# Nanobody mutations against a DUF4440 domain-containing protein

The target was a DUF4440 domain-containing protein from Lactobacillales.

Target sequence: MMTIQETSQAIKEAILANDMTAVDYLVADNARFVHMGITFDKASEFEVFNTKKFIYKSIEVAKESVEDYGNTAIIYRKLKLTAVVNGNEVTNPFVVSEVFTRQSGDSWQMVASTYTRIAADFDDYQLL

Starting nanobody (the binder), numbered sequentially like the target: EVQLVESGGGLVQAGGSLRLSCVASGIIASVEFMAWYRQPPGNERDWVATIMFEVIKYADSVKGRFTVSRDNAKNTLYLQMNSLEPEDTATYYCWDYFRDIWGQGTLVTVSS

All structures and binding effects described here were computed rather than measured.

## Candidate 1: F98L

F98, in the binder's CDR3, lay against target F54, V85 and V90. In the model, F98L made the binder less sticky than the starting design, which remained the reference. No reliable binding pose emerged. Leucine may have filled this hydrophobic patch less fully than the ring.

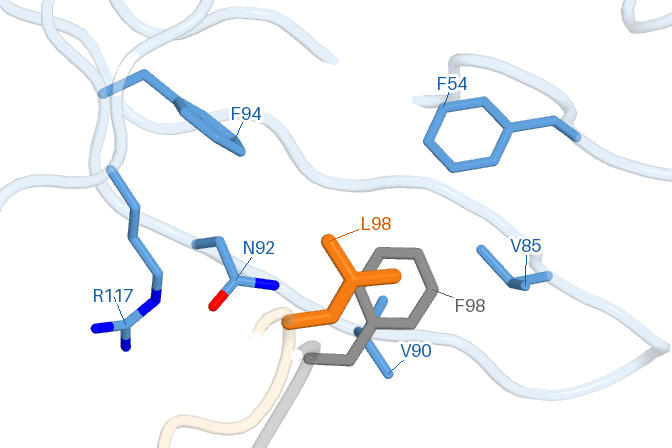
Binder mutation F98L near target F54, V85 and V90, with the old side chain gray, the new one orange and target residues blue. The close-ups each come from a single predicted structure, whose polar contacts are dashed; some don't hold up in repeat predictions, and the text doesn't count them.

## Candidate 2: T50V and Y97A

Binder T50 in CDR2 touched target I38, while Y97 in CDR3 met target M36, F94 and R117, its backbone hydrogen-bonding to R117. Together, the mutations were a predicted setback for binding and were dropped. The pose was uncertain. Losing the tyrosine's surface could have mattered, but so could losing the threonine's hydroxyl.

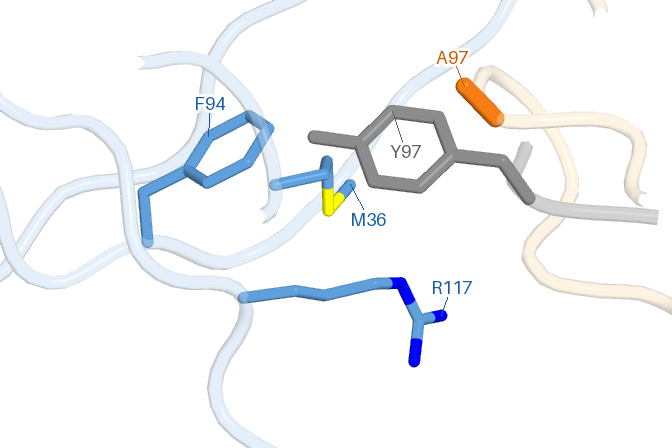
Binder mutation Y97A with target M36, F94 and R117.

## Candidate 3: M52I

Binder M52 in CDR2 rested on target H35 and F40. With M52I, affinity was expected to increase, and this candidate became the reference. Isoleucine kept those contacts and added target M36 and I38, while binder F33 gained target F54 and V85. The compact, branched side chain probably fitted this largely nonpolar surface more snugly than flexible methionine.

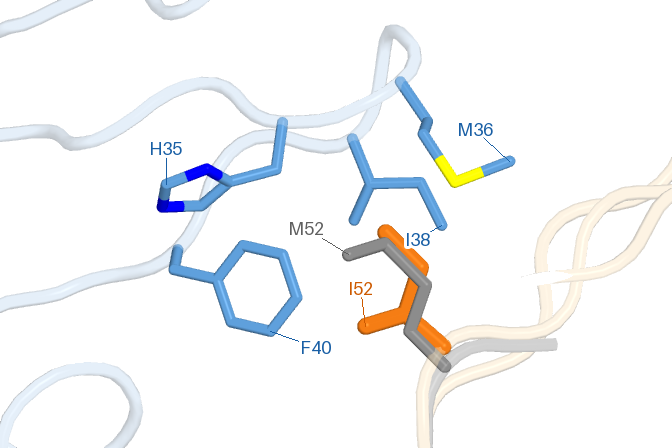
Binder mutation M52I with target H35, M36, I38 and F40.

## Candidate 4: Y97E

Binder Y97 still contacted target M36, F94 and R117. The Y97E variant was predicted to bind far more weakly than the reference and was set aside. It could not be placed reliably on the target. In this CDR3, a possible charge attraction to target R117 apparently did not make up for the lost ring.

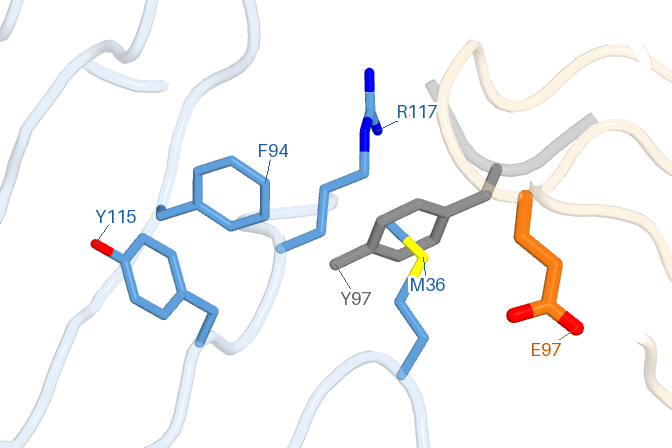
Binder mutation Y97E with target M36, F94, Y115 and R117.

## Candidate 5: I28N and F53Y

Binder I28 in CDR1 grazed target N88, and F53 in CDR2 sat against target V48, K53, F54 and V85. These mutations left the modelled binder less sticky, so the reference stood. The binder adopted a different pose, with N28 making no lasting contact. Y53 now met target M36, N92, F94 and R117 and hydrogen-bonded to the M36 backbone. Its hydroxyl may have suited the original site poorly, though neither mutation was tested alone.

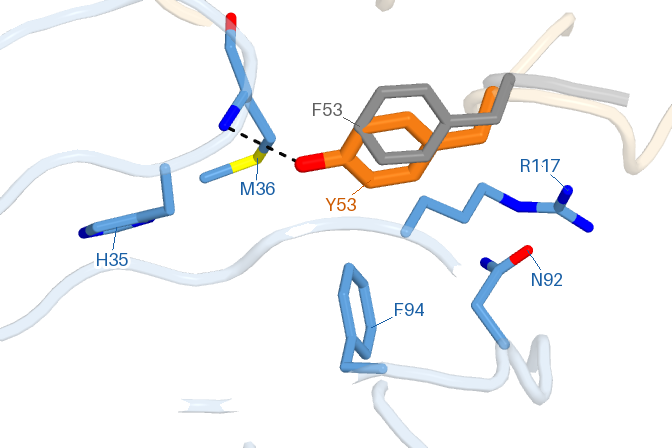
Binder mutation F53Y with target M36, N92, F94 and R117, the old binder superimposed on the candidate's pose.

## Candidate 6: F98Y

In the reference, binder F98 touched target F54, V85, V90 and N92, with a backbone hydrogen bond to N92. Introduced here, F98Y was a computed setback and was not kept. Tyrosine gained target F94 but lost V90 and the hydrogen bond, suggesting that its hydroxyl had displaced the residue.

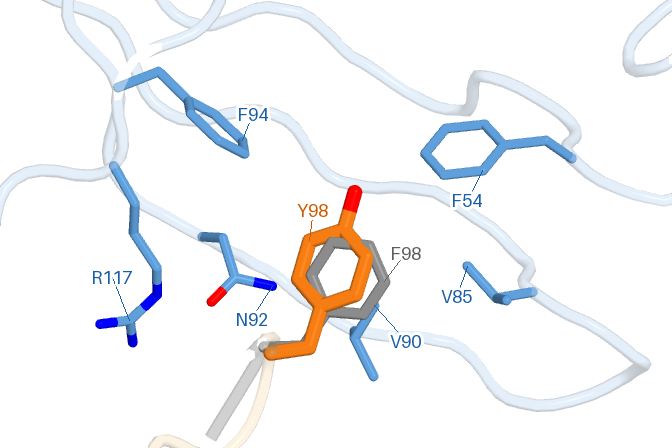
Binder mutation F98Y with target F54, V85, V90, N92 and F94.

## Candidate 7: I52W, V55M and Y97R

Binder I52 covered target H35, M36, I38 and F40, its CDR2 neighbor V55 shared I38 and F40, and Y97 met target M36, F94 and R117. With all three mutations, predicted affinity fell sharply, and the candidate was discarded. No dependable pose was found. Tryptophan may have crowded the CDR2 contact, or arginine may have repelled target R117.

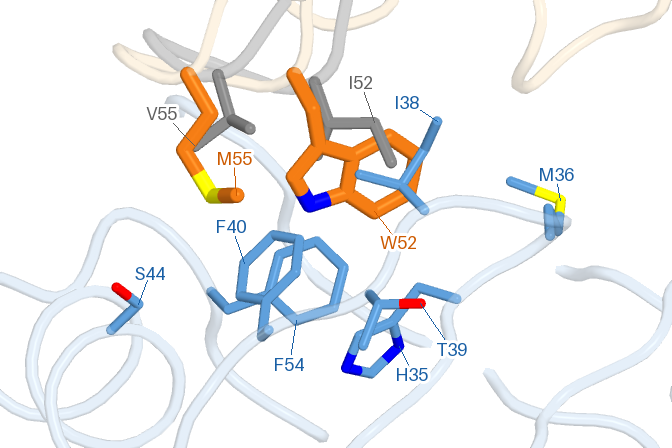
Binder mutations I52W and V55M with target H35, M36, I38 and F40.

## Candidate 8: D100S

Binder D100 in CDR3 formed a salt bridge with target R117. The D100S variant was a much weaker predicted binder than the reference, which was retained. Its placement was unresolved. Serine lacks both the charge and the reach of aspartate, and either loss might have mattered.

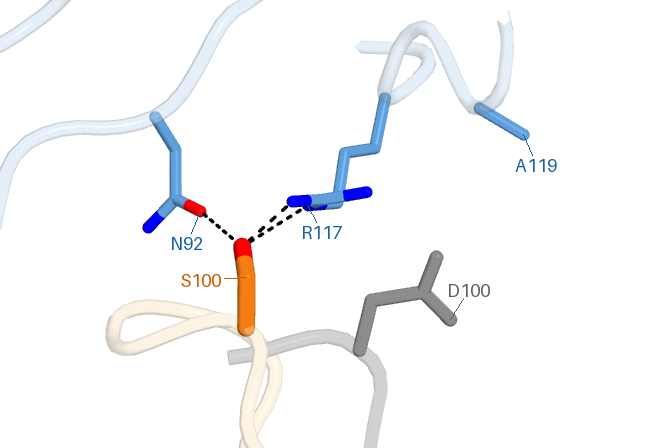
Binder mutation D100S with target N92, R117 and A119.

## Candidate 9: S30R, F33A and F98W

In CDR1, binder S30 brushed target V85 and N88, and F33 lay on target M36, F54 and V85. Binder F98 shared the last two and also met target V90 and N92. The mutations rendered the binder far less sticky in the model and were abandoned. No convincing pose remained. Removing one ring while enlarging another may have spoiled the fit around target F54 and V85.

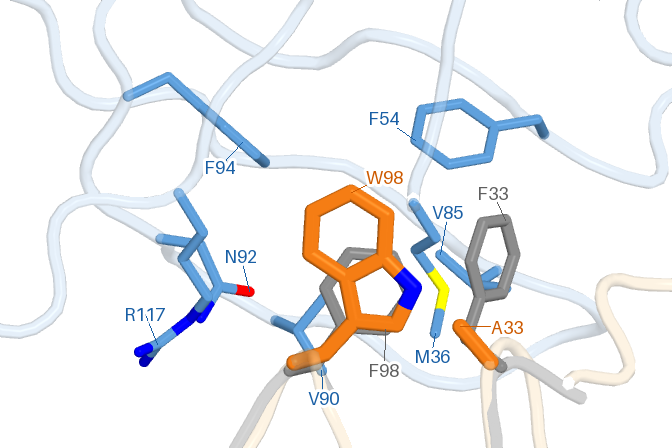
Binder mutations F98W and F33A with target M36, F54, V85 and V90, the candidate overlaid on the reference pose.

## Candidate 10: E32H, F98D and R99L

Binder E32 in CDR1 hydrogen-bonded to target N86, F98 occupied the patch at target F54, V85 and V90, and R99 in CDR3 skimmed V90. The combination was a large predicted setback and went no further. The pose was again uncertain. A charged aspartate on a hydrophobic patch was a plausible cause, though it was not isolated.

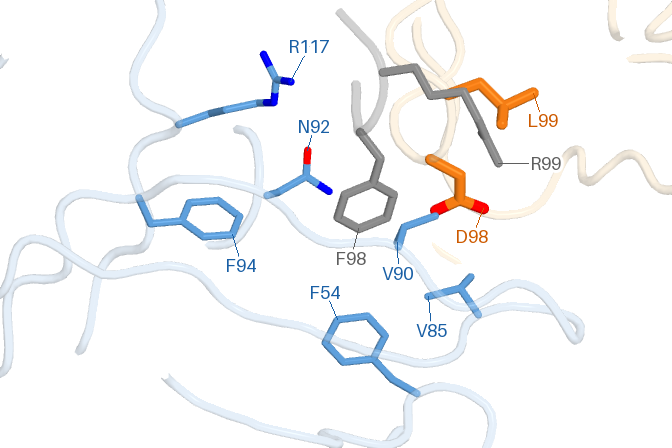
Binder mutations F98D and R99L with target F54, V85, V90 and N92.

## Candidate 11: I28L, F33W and K57W

Binder I28 grazed target N88, and F33 contacted target M36, F54 and V85. Binder K57 in CDR2 lay along target I38 and hydrogen-bonded to the G37 backbone. With these mutations, affinity was expected to drop steeply, leaving the reference unchanged. The model gave no trustworthy pose. Either tryptophan could have been too bulky, and K57W also removed the lysine's hydrogen-bonding amine.

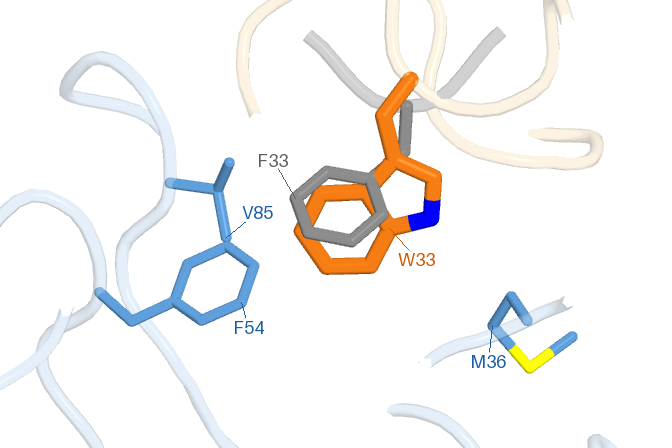
Binder mutation F33W with target M36, F54 and V85.

## Candidate 12: T50Q

Binder T50 sat against target M36 and I38. The T50Q variant was computed to be far weaker than the reference and was rejected. It had no well-defined pose. The longer, polar glutamine probably fitted badly against these nonpolar side chains.

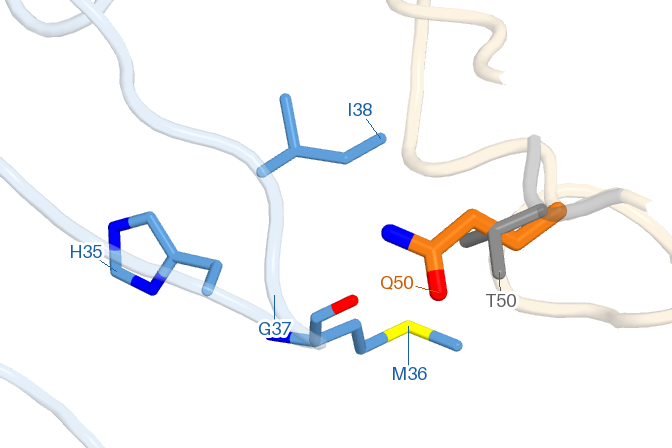
Binder mutation T50Q with target H35, M36, G37 and I38, the candidate overlaid on the reference pose.

## Candidate 13: I28G

Binder I28 made only glancing contact with target N88. In the model, I28G left the binder about as sticky as before, and the reference stayed. Glycine still grazed N88, although binder F98 lost its backbone hydrogen bond to target N92. The isoleucine side chain had apparently contributed little.

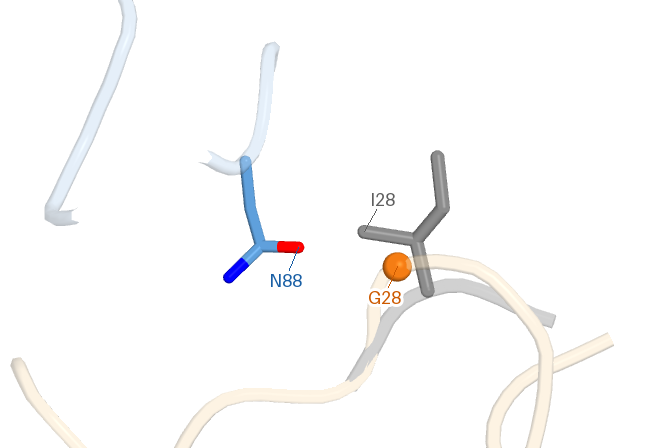
Binder mutation I28G with target N88.

## Candidate 14: Y97E and R99Y

Binder Y97 lay on target M36, F94 and R117, while R99 barely reached target V90. Introduced together, the mutations were a predicted improvement and formed the new reference.

E97 gave up target F94 but kept M36, and formed a salt bridge and a backbone hydrogen bond with R117. Y99 rested on target N88 and V90 and hydrogen-bonded to N88. Binder W95 gained target R117, F98 traded target F54 for A83 and N88, and F53 lost target V85.

Because Y97E alone had fared badly in the same background, R99Y evidently made the difference. It may have anchored CDR3 while removing a positive charge that competed for the glutamate. R99Y was not tested alone, so the value of E97 remained uncertain.

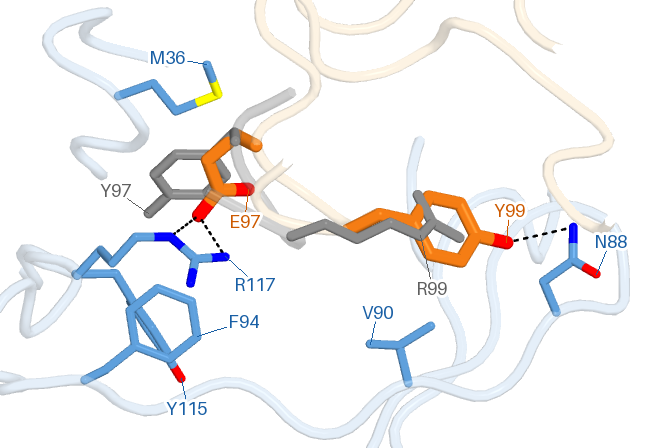
Binder mutations Y97E and R99Y with target M36, N88, V90 and R117.

## Candidate 15: I28G, S30N and F98L

Binder I28 brushed target N88, and S30 now hydrogen-bonded to target N86. Binder F98 contacted target A83, V85, N88 and V90, its backbone bonded to N92. With these mutations, predicted affinity stayed roughly put, and they were not adopted.

G28 made a backbone hydrogen bond to target N88, while N30 only skimmed target V85, N86 and N88. L98 kept just V85 and the N92 bond. Binder Y99 lost target N88, and binder F53 gained contact with target F54. Gains may have offset losses, making leucine more tolerable than in the starting design.

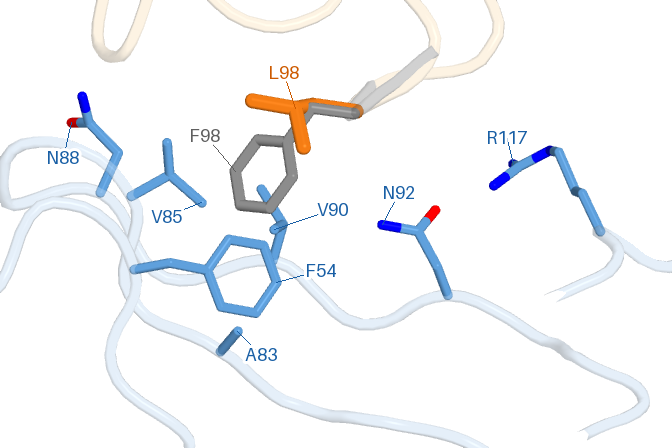
Binder mutation F98L with target A83, V85, N88, V90 and N92.

## Candidate 16: I28G, V55K and D100N

Binder I28 grazed target N88, V55 rested on target I38 and F40, and D100 was salt-bridged to target R117. This variant was a stronger predicted binder than the reference and replaced it.

The backbones of binder I27 and G28 hydrogen-bonded to target N88, and that of A29 to target N86. K55 kept I38 and F40, probably through its hydrocarbon stem. N100 stayed against R117 without a salt bridge, perhaps affordable because binder E97 supplied one. Binder E32 lost its contact with target V85 and its bond to N86, F98 lost target N88, and binder E54 approached the like-charged target E47. Glycine may have let CDR1 settle closer, but no single mutation could be credited.

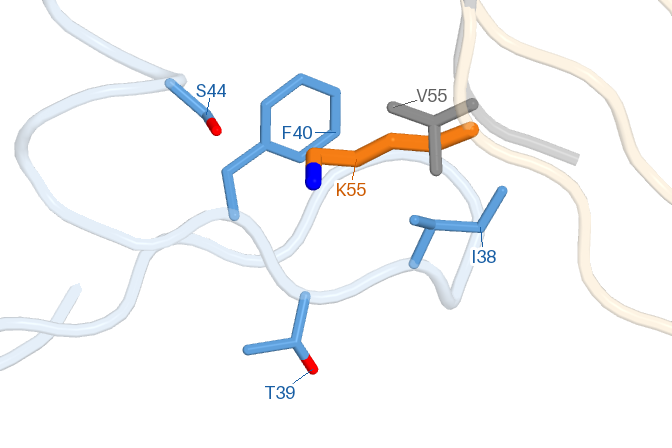
Binder mutation V55K with target I38, T39, F40 and S44.

## The final design

Candidate 16 was the best overall, carrying I28G, M52I, V55K, Y97E, R99Y and D100N. Its interface was confidently modelled, and it was predicted to bind far better than the starting design.

Final sequence: EVQLVESGGGLVQAGGSLRLSCVASGIGASVEFMAWYRQPPGNERDWVATIIFEKIKYADSVKGRFTVSRDNAKNTLYLQMNSLEPEDTATYYCWDEFYNIWGQGTLVTVSS

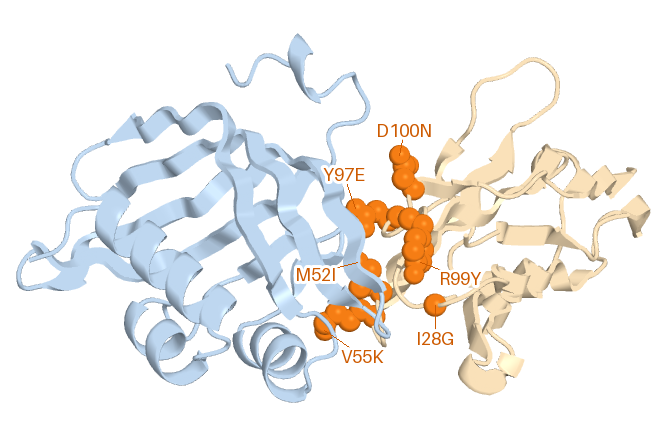
The final complex, with the target pale blue, the binder pale orange and the mutated side chains as orange spheres.

## What the target wanted from a binder

Along target H35 to F40, the predictions favored compact side chains: isoleucine at binder position 52 and threonine at 50. Lysines at 55 and 57 could lie along this surface, with K57 bonding to the target backbone.

Around target F54, V85 and V90, they favored binder F33 and F98, with F53 nearby on target V48 and K53. Target N86 and N88 offered hydrogen bonds to the CDR1 backbone, with glycine at binder position 28, and N88 also bonded to binder Y99. Target R117 had an acidic partner in each successive reference that was built on or kept after candidate 3, first binder D100 and later E97, the latter favored only alongside Y99.

The predictions argued against glutamine at binder position 50, tyrosine at 98, and D100S or Y97E on their own. Tryptophan at 33, 52, 57 or 98, arginine at 97 and aspartate at 98 also looked unfavorable, though each appeared only in combination with other mutations.